# Minibinder design against a GIY-YIG domain-containing protein

Target sequence: MVKRYFPYKSDKAGKKFYIINNEDKKIYFGATGYEHFTEGHLDERRKLAYFSRHRNDKINDPNSSGFWSFRYLWLYPSYDQAYKKIIPILKLYHLV

Starting minibinder: QEYIKIYIYFFADGQIQVTHERLSAEELRGKTYTLIEGEVSLDEYRKPYDPDDPAYLRLLANQ

In silico complex, binder last:
């Protein structure tokens, strides 16, 4: 059974992950070929530069790729920590 | 090396706001939040790391 608002590894070339929203639509995020913060180097300079460049994206909309890229790929040091921080937000918005 | 200030506000409702100046007292009135402050290297700022934003693809043309 496929979970909604859960980051699955993408089977689409060019993207690392997707979630499935409440309309059963895939929202892809994380371009391949780019090192994201969560992937292990924990480069704070790149993280802060990413936040600066993307500050005006739709980072607060759980149905946008920006929300997931910001929180799942850049904000926290591991995928497990990232998703644990995202879950309360999804519950607040009544999406899970 | 040149740096600019970055401010990252984490609001109790789960919203995040990123700015290069502190939010005013008016903008923060009645809100519960935490704030992380940092500095952004202009060298790193000019290196686009996210091709999902078309505006940042144009920055590649200037490198």
């Amino acid at each position: 059974m496929v979970k909604r608002y859960f980051p699955y590894k993408s089977d689409k070339a060019g993207k690392k992950f997707y979630i499935i929203n409440n309309e059963d639509k895939k929202i892809y995020f994380g371009a391949t070929g780019y090192e994201h913060f969560t992937e292990g180097h924990l480069d704070e300079r790149r993280k802060l530069a990413y936040f600066s460049r993307h500050r005006n994206d739709k980072i607060n909309d759980p149905n946008s790729s920006g929300f997931w890229s910001f929180r799942y790929l850049w904000l926290y040091p591991s995928y497990d920590q990232a998703y644990k921080k995202i879950i309360p937000i999804l519950k607040l918005y009544h999406l899970v | 090396q040149e740096y600019i200030k970055i401010y990252i506000y984490f609001f109790a409702d789960g919203q995040i706001q990123v700015t290069h100046e502190r939010l005013s007292a008016e903008e923060l009135r009645g809100k519960t939040y935490t704030l992380i402050e940092g500095e952004v290297s202009l060298d790193e700022y000019r290196k686009p790391y996210d091709p999902d934003d078309p505006a940042y693809l144009r920055l590649l043309a200037n490198q």

All structures and binding outcomes here come from a prediction model, not from measurement.

## Step 1

The edits are V to D at position 18 and D to Q at position 53. Binder strand residue V18 rests against target F51, R55 and F70, while the binder's loop residue D53 grazes target H54. The predicted effect is strongly negative, and the starting design remains the parent. No reliable pose emerges. A charge beside aromatic rings is probably costly, though neither edit is tested alone.

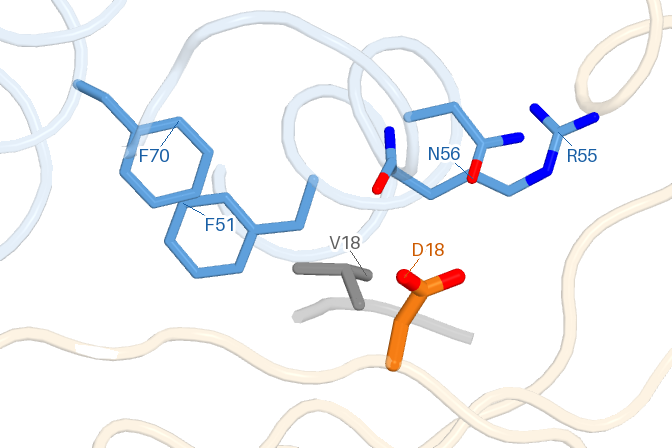
V to D at position 18 near target F51, R55, N56 and F70, with the old side chain gray, the new one orange and the target blue. The close-ups each come from a single predicted structure, whose polar contacts are dashed; the text counts only contacts that most of the models share.

## Step 2

The edit is I to V at position 6, in the first strand, where isoleucine touches target L48, F51 and S52. The variant underperforms in silico and is dropped. The pose shifts, and valine keeps L48 and S52 but loses F51, suggesting that isoleucine's extra reach is useful.

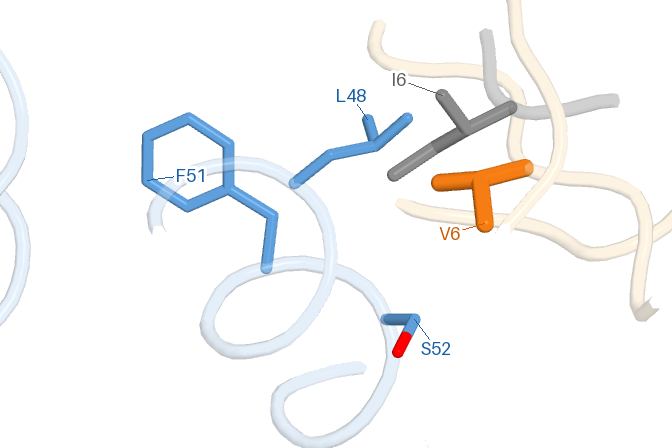
I to V at position 6, with target L48, F51 and S52.

## Step 3

The edits are G to S at position 38 and D to E at position 50. The third-strand glycine brushes target L48, and the loop aspartate lies against target H54. The pair is expected to help greatly, giving a new parent. Serine sits against L48, while glutamate reaches target A31 and hydrogen-bonds to target H36. Binder I16 gains target F70, and binder I6 loses L48. Either side chain's added reach could explain the gain.

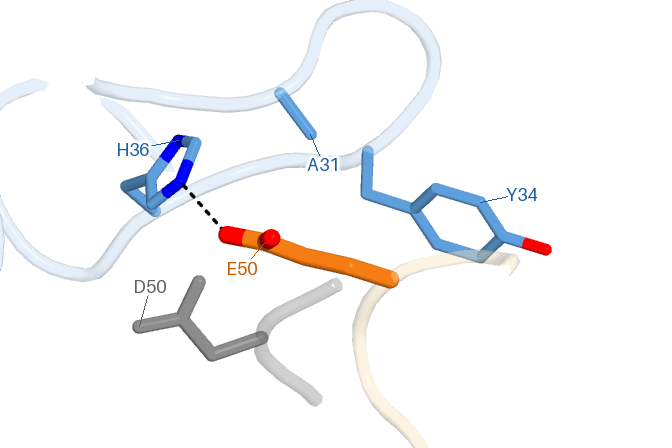
D to E at position 50, with target A31, Y34 and H36 and the old binder overlaid on the new pose.

## Step 4

The edits are Q to R at position 15, H to F at position 20 and R to G at position 46. In the binder, strand residue Q15 touches target N60, loop residue H20 hydrogen-bonds to target S52 and touches target R55, and loop residue R46 has no lasting partner. The variant is more likely to bind, by the model, and becomes the parent.

Arginine keeps N60, phenylalanine lies against S52 and R55, and glycine stays free. The pose shifts, bringing binder P48 against target S52 and R53, and binder E50 against R53, while some contacts of binder V40, E44 and Y45 go. Glycine may let the loop resettle, but the credit cannot be divided.

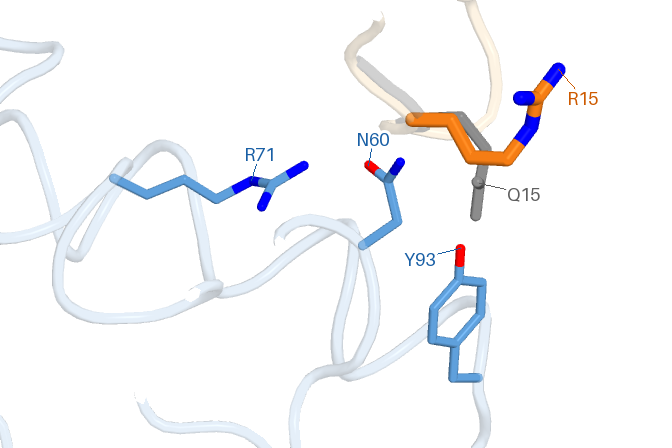
Q to R at position 15, with target N60, R71 and Y93.

## Step 5

The edit is F to R at position 10, a first-strand residue resting on target L75. This is expected to hurt badly, so the parent stays. The model cannot place the variant with confidence, probably because a charged group replaces a ring well suited to leucine's nonpolar surface.

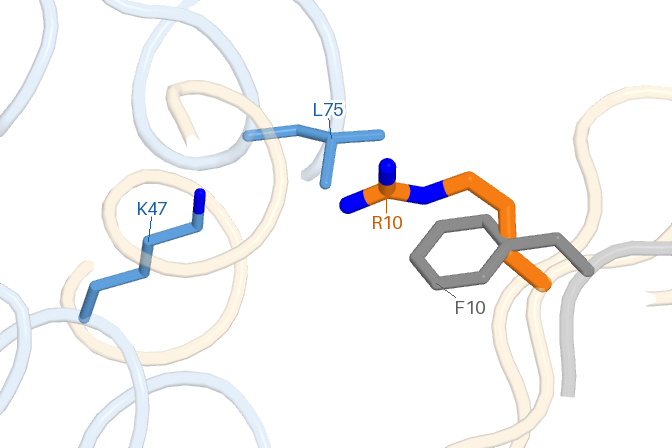
F to R at position 10, overlaid on the parent's pose, with target K47 and L75.

## Step 6

The edit is L to K at position 60, where the helical leucine leans on target R45 and R46. A much weaker binder is expected, and the edit is discarded. Lysine forms a salt bridge with target D43 instead. That apparently does not repay the lost packing, and nearby arginines may repel the new charge.

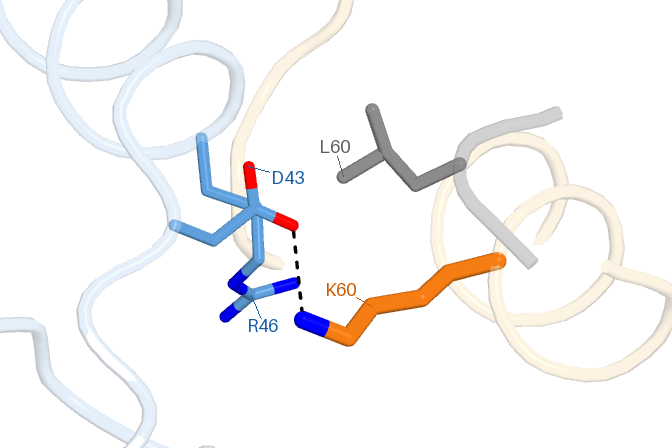
L to K at position 60, with target D43 and R46 and the old binder overlaid on the new pose.

## Step 7

The edit is R to M at position 15, where arginine touches target N60. The variant outperforms the parent in silico and replaces it. Methionine keeps N60 and adds target Y93, although binder I6 loses target F51. A flexible nonpolar chain plausibly suits the tyrosine ring better.

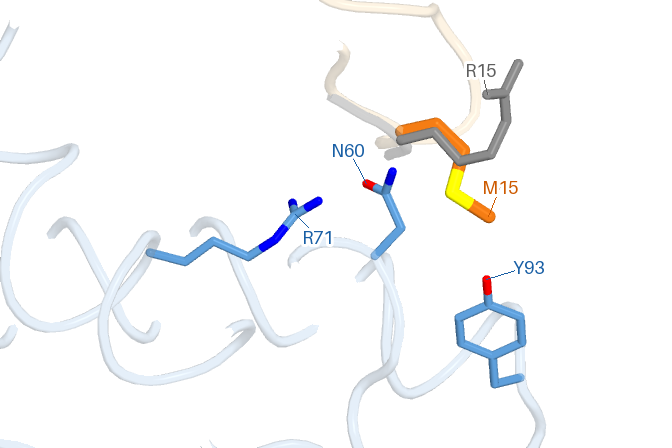
R to M at position 15, with target N60, R71 and Y93.

## Step 8

The edit is P to A at position 51. This loop proline nestles against target R46, Y50 and W74, with a backbone hydrogen bond to R46. The predicted effect is neutral, and the parent is kept. Alanine preserves all these contacts, so the ring seems dispensable.

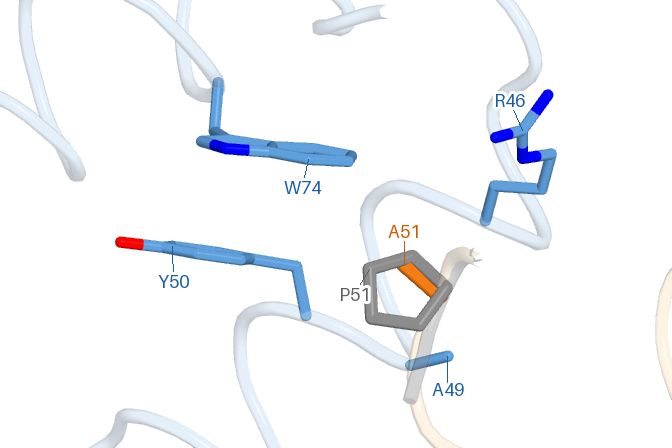
P to A at position 51, with target R46, A49, Y50 and W74.

## Step 9

The edits are V to I at position 18 and D to F at position 52. Valine touches target F51 and R55, and the loop aspartate touches target Y34. By the model, the variant is far less likely to bind, and it is set aside. It has no trustworthy pose. Either larger side chain might crowd the interface.

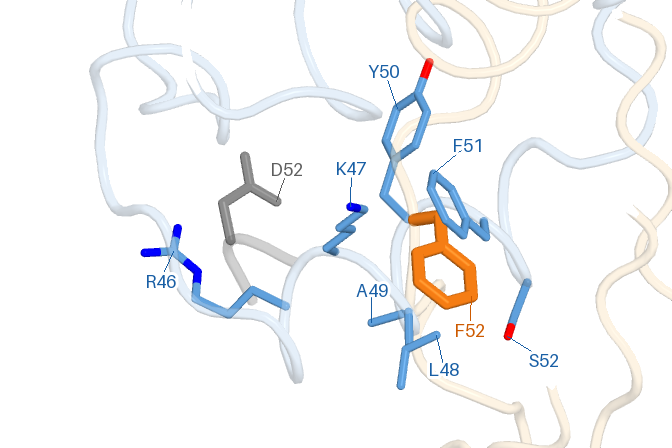
D to F at position 52, overlaid on the parent's pose, with target R46, K47, L48, A49, Y50, F51 and S52.

## Step 10

The edits are F to Y at position 10, D to L at position 13 and M to Q at position 15. Phenylalanine touches target L75, the loop aspartate skims target L92, and methionine meets target N60 and Y93. The predicted effect is negative, so none is kept. Tyrosine holds L75 and leucine settles against L92, but glutamine loses Y93 and binder I16 loses target F70. Losing Y93 may matter, consistent with step 7, though the edits are not separated.

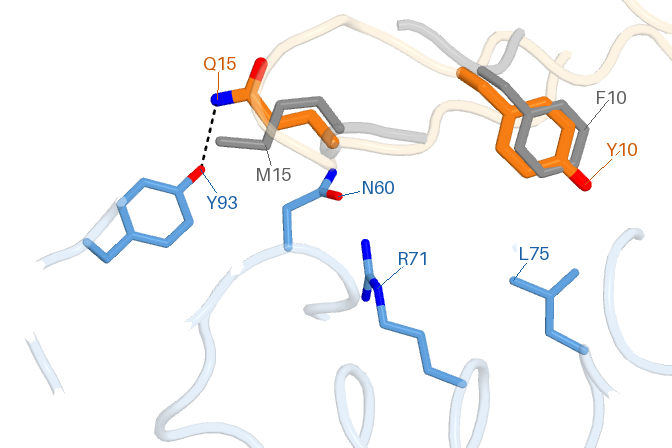
M to Q at position 15 and F to Y at position 10, with target N60, R71, L75 and Y93.

## Step 11

The edits are F to Y at position 20, K to E at position 47 and L to V at position 60. Phenylalanine covers target S52 and R55, the loop lysine sits near the like charge of target R53, and leucine touches target R45 and R46. The variant underperforms by a wide margin in silico, leaving the parent unchanged.

Tyrosine hydrogen-bonds to S52 and R55, but glutamate and valine find no stable partners. Binder E50, P51 and Q63 lose hydrogen bonds. As in step 6, losing the leucine's packing is a plausible cause.

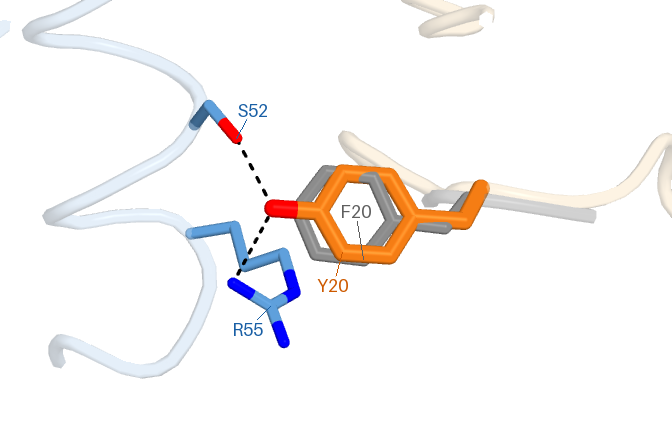
F to Y at position 20, with target S52 and R55.

## Step 12

The edits are F to H at position 20, G to P at position 46 and A to L at position 61. Phenylalanine touches target S52 and R55, while the loop glycine and helical alanine have no persistent contacts. The set is expected to hurt considerably and is dropped.

Histidine regains its hydrogen bond to S52, proline grazes target R53, and leucine stays unengaged. The pose shifts, and binder V40 and P48 leave S52. Proline may stiffen the loop unfavorably, but its effect is not isolated.

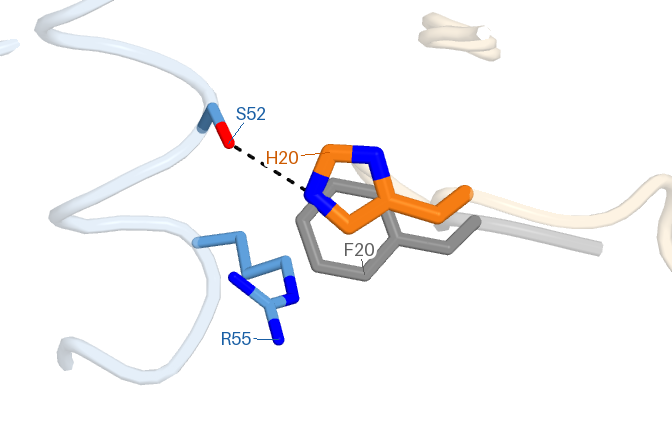
F to H at position 20, with target S52 and R55.

## Step 13

The edits are F to M at position 10, G to V at position 14 and Y to Q at position 56. Phenylalanine touches target L75, and the second-strand glycine's backbone hydrogen-bonds to target R71. The helical tyrosine bonds to the backbone of target R45 and lies against target R46 and A49. The predicted effect is severely negative, and the parent stands. Without a dependable pose, lost aromatic packing and crowding by valine both remain possible causes.

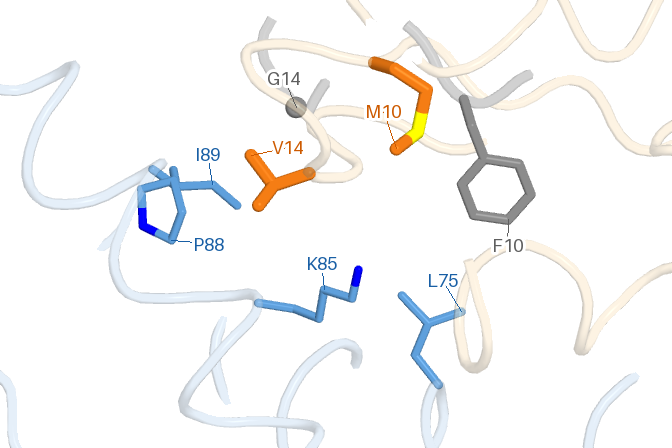
G to V at position 14 and F to M at position 10, with target L75, K85, P88 and I89.

## Step 14

The edit is G to A at position 14, whose backbone bonds to target R71. The variant is expected to be a far weaker binder and is discarded. No convincing pose forms. Since a methyl group is enough to do this, the site probably needs glycine's small size or backbone freedom, which could also explain step 13.

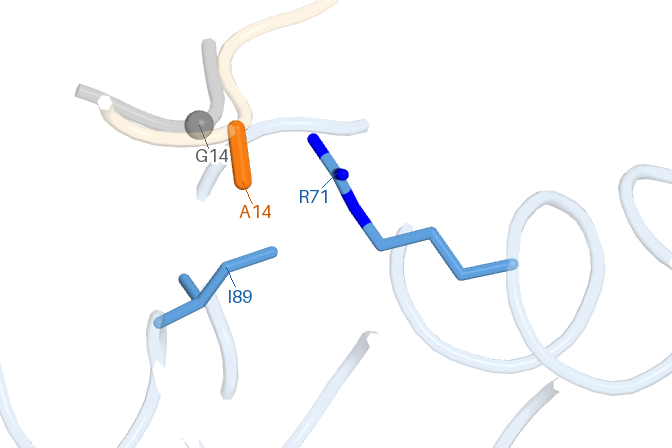
G to A at position 14, with target R71 and I89.

## Step 15

The edit is D to T at position 52, where aspartate touches target Y34. Binding becomes much less likely, by the model, so aspartate stays. The pose is uncertain, and the Y34 contact alone does not explain why. Both threonine and step 9's phenylalanine remove a negative charge that may suit this basic surface.

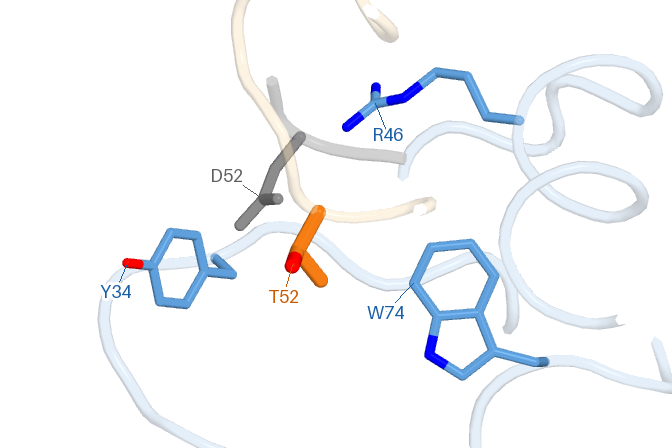
D to T at position 52, overlaid on the parent's pose, with target Y34, R46 and W74.

## Step 16

The edit is P to D at position 48. This loop proline touches target S52, and its backbone hydrogen-bonds to target R53. In silico the variant greatly underperforms, and it is not kept. Aspartate retains the backbone bond and forms a salt bridge with target R46, but the pose shifts and binder E50 loses its salt bridge to R53. Proline probably holds the loop in a useful shape.

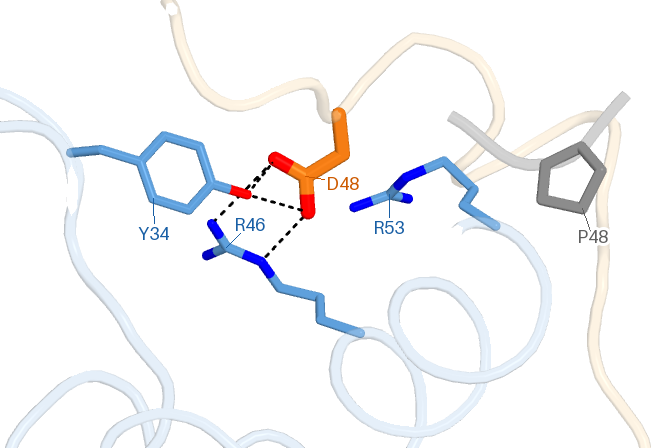
P to D at position 48, with target Y34, R46 and R53 and the old binder overlaid on the new pose.

## Step 17

The edit is Q to I at position 63, the binder's last residue, which hydrogen-bonds to target R45. It is expected to hurt substantially, and the parent is retained. Isoleucine finds no lasting partner, binder Y56 and L60 lose their packing against target R46, and binder E50 loses its bond to target H54. Glutamine may anchor the end of the helix.

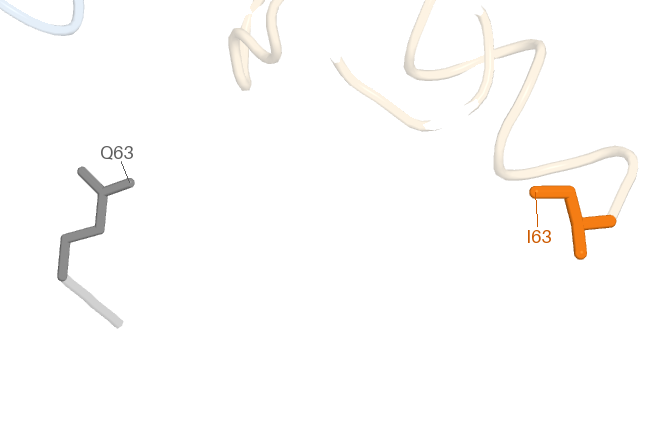
Q to I at position 63, with the old binder overlaid on the new pose and no target residue close enough to draw.

## The best design

The design from step 7 is the best overall: QEYIKIYIYFFADGMIQVTFERLSAEELRGKTYTLIESEVSLDEYGKPYEPDDPAYLRLLANQ

It carries M15, F20, S38, G46 and E50, has a confidently modelled interface, and is expected to be a much stronger binder than the start.

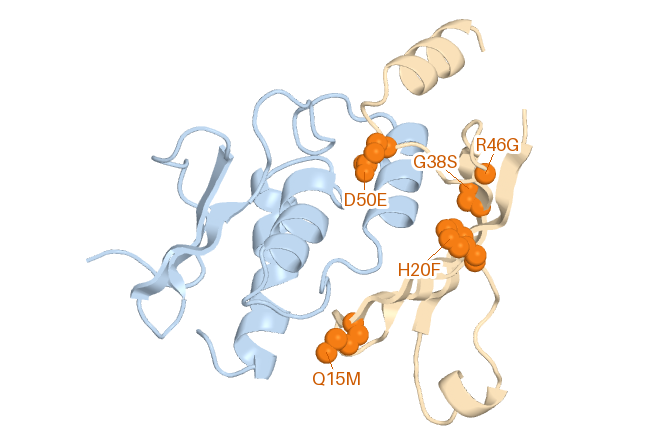
The final complex, with the target pale blue, the binder pale orange and side chains that differ from the start as orange spheres.

## What the target wants

Along the binder's strands, the predictions favor nonpolar side chains: F10 against target L75, M15 against target Y93, I16 against target I59, F70 and R71, and V18 against target F51. They also favor isoleucine over valine at position 6, and glycine at 14.

In the binder's long loop, they favor P48 and D52, while position 51 accepts alanine. Binder E50, paired with target R53 and H54, belongs to the favored design, but like F20, S38 and G46 it arrives only alongside other edits. Around the helix, binder Y56, L60 and Q63 engage target R45 and R46, with leucine and glutamine supported by single edits.

The predictions argue against positive charge at binder positions 10 and 60, a side chain at 14, a nonpolar replacement at 63, and trading established packing for a new salt bridge.